The starting design is a nanobody, a single antibody domain, modelled against the peroxide-responsive repressor PerR from Eubacteriales. How it sits is uncertain, because the prediction finds no dependable placement for it on the target. Every structure and binding effect described here comes from computation, not from measurement.

Target sequence: MKYSRQRRLILDIVKSNPVHPTAEWVYQQAREEMPSIGIATVYRNLNALSNIGEIERISSADGIDRFDGNAAEHYHMQCCKCGKLIDLKAKDTAALEELRKVINTTFDVAGEDITVTTTLLRGVCDKCADTKN

Starting nanobody: QVQLVESGGGLVQSGDSLRLSCTASGRTSNIFGTGWYRQAPGKRRELVADIFPQGYTDYADSVKGRFTISRDNTKDTVYLQMNSLKPEDTAVYYCNAEAYDKGSRYWGKGTQVTVSS

Structure prediction before any mutation:
Amino acid sequence: MKYSRQRRLILDIVKSNPVHPTAEWVYQQAREEMPSIGIATVYRNLNALSNIGEIERISSADGIDRFDGNAAEHYHMQCCKCGKLIDLKAKDTAALEELRKVINTTFDVAGEDITVTTTLLRGVCDKCADTKN
Amino acid sequence: QVQLVESGGGLVQSGDSLRLSCTASGRTSNIFGTGWYRQAPGKRRELVADIFPQGYTDYADSVKGRFTISRDNTKDTVYLQMNSLKPEDTAVYYCNAEAYDKGSRYWGKGTQVTVSS
């Protein structure tokens, strides 16, 4: 699909962000280049990009959606102490494949294999764990 | 599926205020935007106001400063406070909800607002 100037800008903002931005953060950045862009346009384009797999929408426990420019299958953890959303790195590719197999054999579903797009886990991040109280 | 029920319309005089309510039910967690549109006879349906997560809002120029959109998440209800009403505000006001799925839009049946001079 051909991307509009607005959709290309929004995609670039999400992909350039080293953290998982909120729609509001994307909106603020987009206005720096396109001052007339509206919040509605930002939400609609983020939704469209998510639906076609260019980005991933992450619904967190605090009710605030975040967007990941890395749409490849992976896992996130929200820190119980500081609230940060952290990408979980697998020890190796074989470990991820085994986890996928367990997911697909654990649940009683008909049809195709279960595809993991977004998984939100809760735990304590390295920084909060290191600040032992 | 989301269902929207509007209330609060009526007949008022120029300069009066009205408050419209839109209550959502069903799969409301998939909604990212809720708003009000209006349609006067012989005219296209036009945006009045939208509200997005964390309270971000958007307004039509013709209603800025007079209308305020707000949300009560505990009641799944969005309000449109309409102050300093004018005869040109006469229209059927529709609640609209926009979903994350393929951008599906849900509409209420509308509520009539009539402003006499």

Residues are numbered sequentially along each chain, not by an antibody scheme. All mutations are in the nanobody, whose binding loops are CDR1, CDR2 and CDR3. Each variant is built on and compared with the reference, the best design up to that point.

## Variant 1: Y100W

Problem: What does Y100W, a larger aromatic side chain in CDR3, do?

Solution: Predicted affinity increases greatly, and this variant becomes the reference. The nanobody now has a definite pose. W100 packs against the target's helical Y43, L46 and N47 and its strand residues R57 and F67, and hydrogen-bonds to target D65. The broad indole probably anchors the loop by spanning helix and strands while offering an NH to the acid.

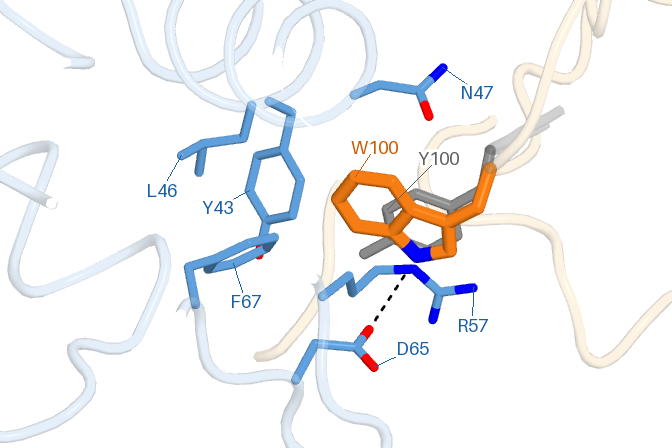
Y100W with target Y43, L46, N47, R57, D65 and F67, showing the old side chain in gray, the new one in orange and target residues in blue. Here and below, any dashes link polar atoms that lie close in one sampled model; the text follows the consensus of the predictions, so the two can differ.

## Variant 2: F52I

Problem: How does F52I, which trades a CDR2 ring for a branched chain, fare?

Solution: The variant is predicted to bind far more weakly and is dropped. F52 lies against I39, A40 and Y43 on a target helix, whereas with isoleucine no reliable pose emerges. Hydrophobicity alone seems insufficient here, and the flat ring may be needed to cover the patch.

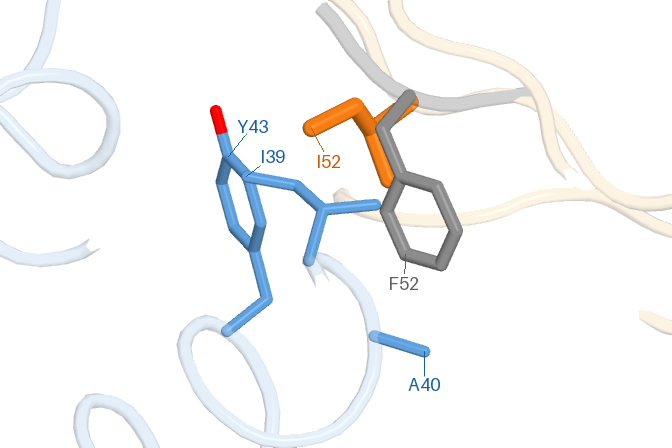
F52I with target I39, A40 and Y43, the variant laid onto the earlier design's pose.

## Variant 3: D101Q

Problem: What follows when D101Q removes a negative charge from CDR3?

Solution: Predicted affinity is essentially unchanged, so D101 stays. Its backbone hydrogen-bonds to target N47 and N51, and Q101 retains the bond to N47. Since these bonds use the main chain, the side chain probably matters little to them.

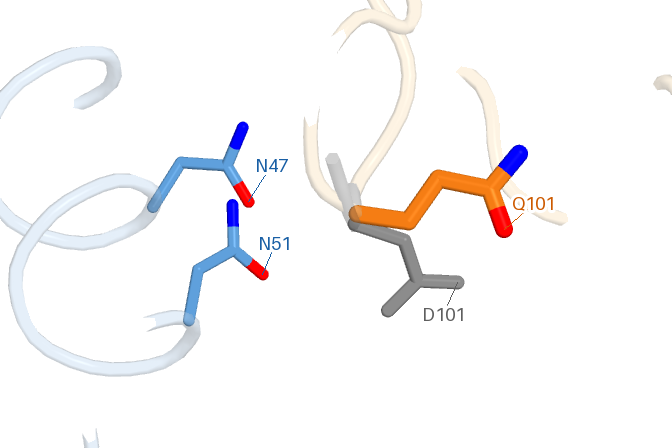
D101Q with target N47 and N51, the old binder laid onto the new pose.

## Variant 4: F32V/Y56W

Problem: What comes of F32V/Y56W, shrinking a CDR1 residue and enlarging one in CDR2?

Solution: Predicted affinity decreases sharply, and neither mutation is kept. In the reference, F32 rests on target Y43 and N47, while Y56 hydrogen-bonds to target E24 and packs against E24, Y27 and I39. The variant has no dependable placement. Lost ring contact at 32 or crowding at 56 could be responsible.

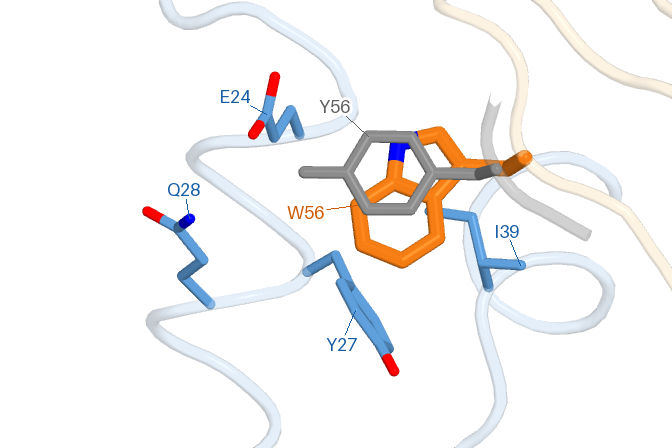
Y56W with target E24, Y27, Q28 and I39.

## Variant 5: Y56L

Problem: What happens when Y56L puts a smaller, nonpolar residue in CDR2?

Solution: This variant is predicted to bind more tightly and becomes the reference. L56 still packs against target E24 and I39, but gives up tyrosine's hydrogen bond to E24 and its contact with Y27. A salt bridge from nanobody D50 to target R44 also disappears. These losses do not explain the gain, though compact leucine may fit more comfortably beside I39.

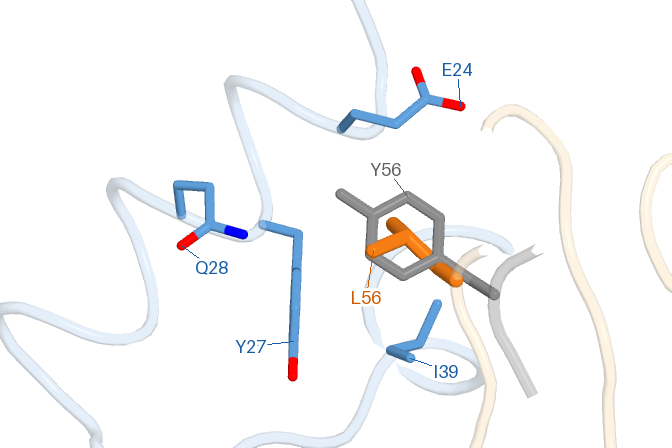
Y56L with target E24, Y27, Q28 and I39.

## Variant 6: Q54L

Problem: What is the effect of Q54L, a polar-to-nonpolar change in CDR2?

Solution: Predicted affinity decreases, so Q54 remains. Both side chains pack against target E24, leaving no lost contact to blame. A plausible reason is that an amide makes a better neighbour for a carboxylate than a hydrocarbon does.

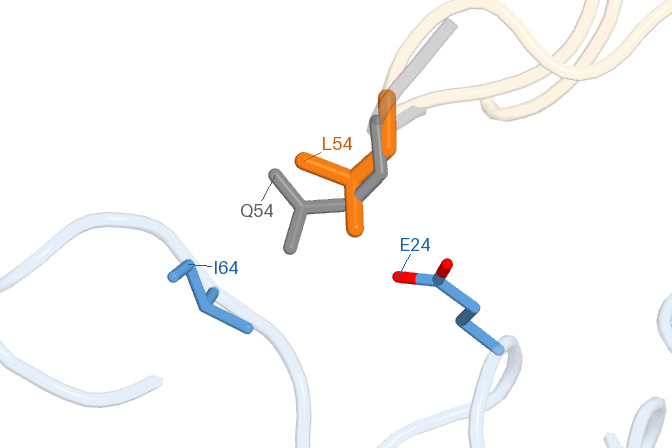
Q54L with target E24 and I64.

## Variant 7: F32W

Problem: How does CDR1 respond to the bigger ring of F32W?

Solution: Predicted binding holds about level, and F32 stays. Tryptophan keeps the contact with target Y43 and exchanges N47 for R44 on the same helix. There appears to be room for the larger ring, but no reward.

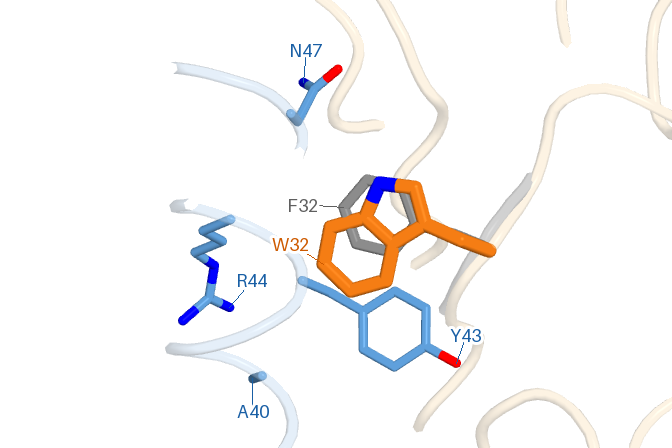
F32W with target A40, Y43, R44 and N47.

## Variant 8: D50Y/G103M

Problem: What does added bulk in CDR2 and CDR3, through D50Y/G103M, do?

Solution: Much weaker binding is predicted, and the pair is discarded. D50 only grazes target A40, and G103 grazes N47 and N51. Neither replacement makes lasting contact with the target. The reference's salt bridge from nanobody D101 to target R57 is lost too, suggesting that the added bulk disturbs the loops, though either mutation could be the cause.

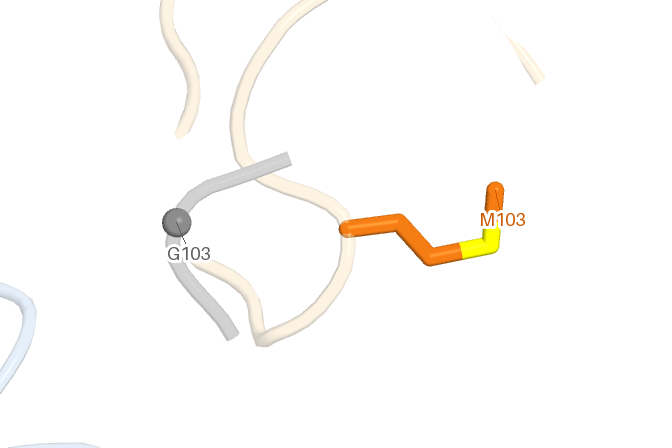
G103M, the old binder laid onto the new pose, with no target residue close enough to be drawn.

## Variant 9: F32G/E98W

Problem: What results from F32G/E98W, removing a ring from CDR1 and adding one to CDR3?

Solution: Predicted affinity falls steeply, so the reference stands. The variant gives up both F32's packing against target Y43 and N47 and E98's salt bridge to target R44, and its pose becomes uncertain. Either loss could matter, as could the bulk of tryptophan.

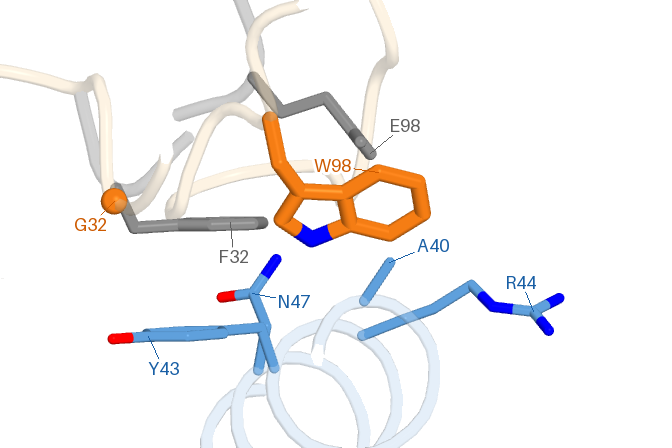
E98W and F32G with target A40, Y43, R44 and N47.

## Variant 10: D50F

Problem: How does D50F, a lone aromatic substitution in CDR2, compare?

Solution: It is predicted to bind more weakly and is set aside. Aspartate's light touch on target A40 gives way to no consistent contact, and nanobody D101 again loses its salt bridge to target R57. Together with the tyrosine variant, this suggests that a ring at 50 unsettles the interface without adding to it.

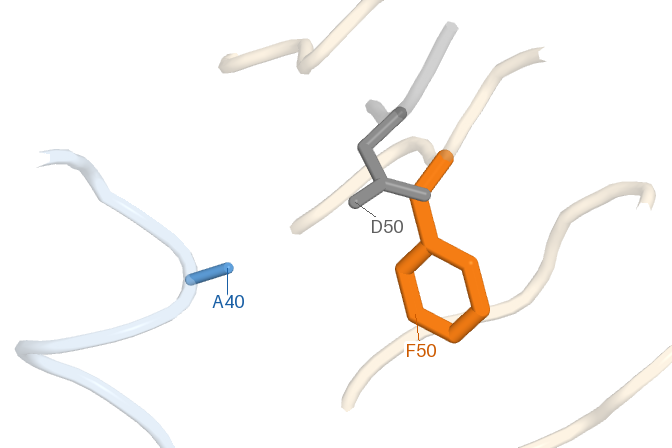
D50F with target A40.

## Variant 11: F32Y

Problem: What changes when F32Y adds a hydroxyl in CDR1?

Solution: Little changes in predicted affinity, and F32 is retained. Tyrosine meets target Y43 and N47 just as phenylalanine does. All the aromatic residues tried here perform similarly, so the shared ring is probably what counts.

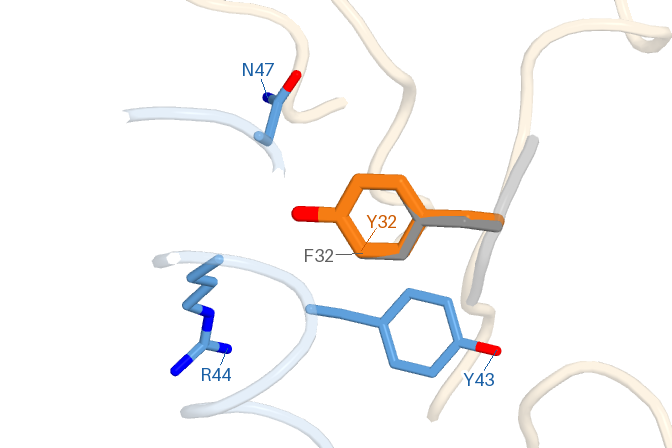
F32Y with target Y43, R44 and N47.

## Variant 12: K102Y

Problem: What does K102Y, replacing a CDR3 charge with a ring, do?

Solution: The variant is predicted to bind about as tightly as the reference and is not adopted. Lysine brushes target N47 and N51, while tyrosine packs against N51. Closer contact with this polar residue apparently earns little.

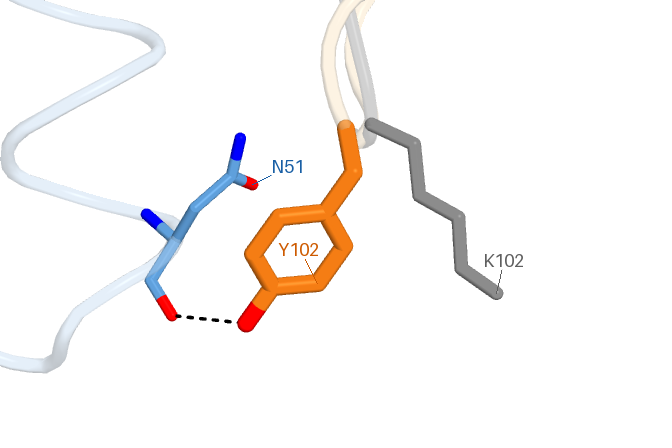
K102Y with target N51.

## Variant 13: P53E/A99L

Problem: How do P53E/A99L, in CDR2 and CDR3 respectively, act together?

Solution: They leave predicted affinity roughly where it is, and neither is carried forward. E53 keeps proline's packing against target Y43 but brings a negative charge near the acidic target D65. L99, like alanine, scarcely reaches target N47. Both changes may be minor, or their effects may cancel.

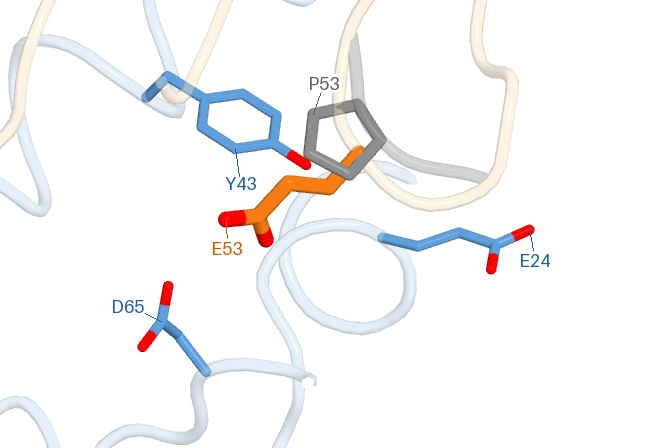
P53E with target E24, Y43 and D65.

## Variant 14: D58E/D101G

Problem: What comes of D58E/D101G, lengthening a CDR2 acid and removing one from CDR3?

Solution: Predicted affinity increases, making this the reference. Where D58 only skims target I39, E58 packs against it and hydrogen-bonds to the backbone of I39 and A40. G101 loses the salt bridge to target R57 but keeps the backbone bonds to N47 and N51, and nanobody K102 now packs against N51. Glutamate's reach and glycine's flexibility are both plausible benefits, and the pair does not separate them.

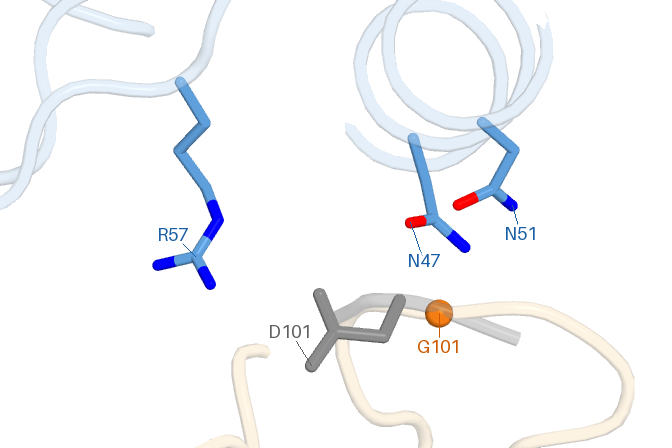
D101G with target N47, N51 and R57.

## Variant 15: K102A

Problem: What happens when K102A trims this CDR3 side chain?

Solution: There is no appreciable shift in predicted binding, and K102 stays. Alanine makes only glancing contact with target N51, and nanobody G101 loses its backbone bond to that residue. As with tyrosine at 102, the result suggests that contact with N51 contributes little.

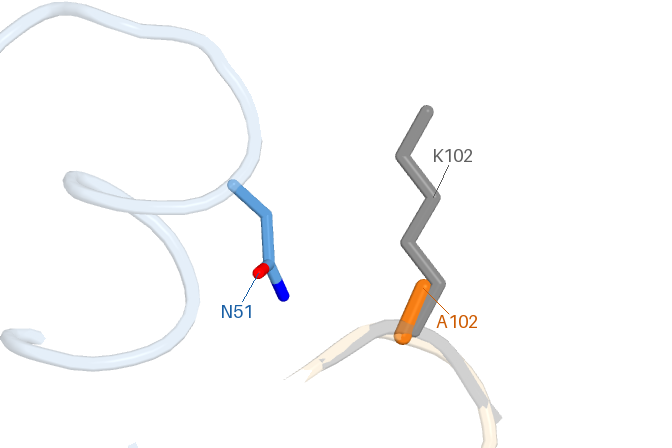
K102A with target N51.

## Variant 16: W100Y

Problem: What does W100Y, restoring the original CDR3 tyrosine, do in this background?

Solution: Predicted affinity decreases, so W100 is kept. Tyrosine still packs against target N47, R57 and F67, but loses Y43, L46 and the hydrogen bond to D65. A new hydrogen bond from nanobody N30 to target R57 does not make up the difference. The smaller ring seems unable to span the whole site.

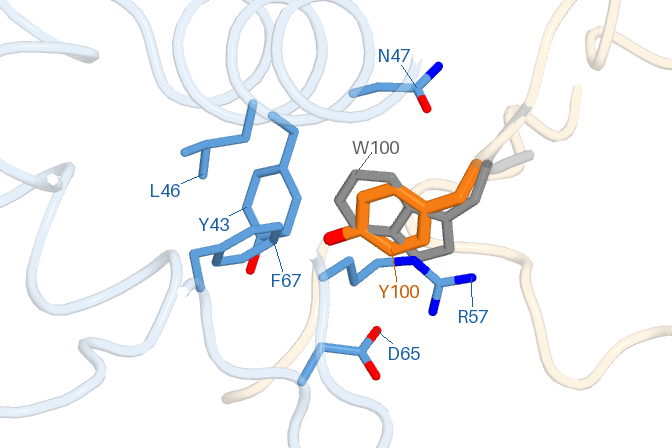
W100Y with target Y43, L46, N47, R57, D65 and F67.

## What this target wants

The best design is variant 14, carrying Y56L/D58E/Y100W/D101G. It is predicted to bind far more tightly than the start, with moderate confidence in the modelled interface.

Final nanobody: QVQLVESGGGLVQSGDSLRLSCTASGRTSNIFGTGWYRQAPGKRRELVADIFPQGLTEYADSVKGRFTISRDNTKDTVYLQMNSLKPEDTAVYYCNAEAWGKGSRYWGKGTQVTVSS

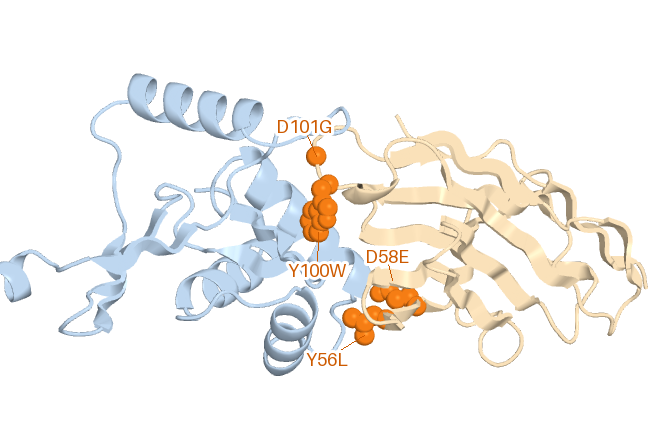
The whole final complex, with the target pale blue, the binder pale orange and side chains that differ from the start as orange spheres.

The predictions favor aromatic coverage of the target helix around Y43. The clearest preferences are tryptophan at nanobody position 100, reaching across to target F67 and D65, and phenylalanine at 52, over target I39, A40 and Y43. At 32, phenylalanine, tyrosine and tryptophan serve about equally.

Around this core, they favor compact leucine at 56 beside target I39 and polar glutamine at 54, which hydrogen-bonds to target E24 in the final model. E58 and G101 are favored as a pair, with E58 bonding to the target's backbone and G101 using its own. E98 pairs with target R44, though its contribution is not tested alone. Position 102 tolerates varied side chains.

The predictions argue against isoleucine at 52, leucine at 54, tyrosine at 100 and a ring at 50. Small residues at 32 and methionine at 103 also look risky, but that evidence comes only from paired mutations.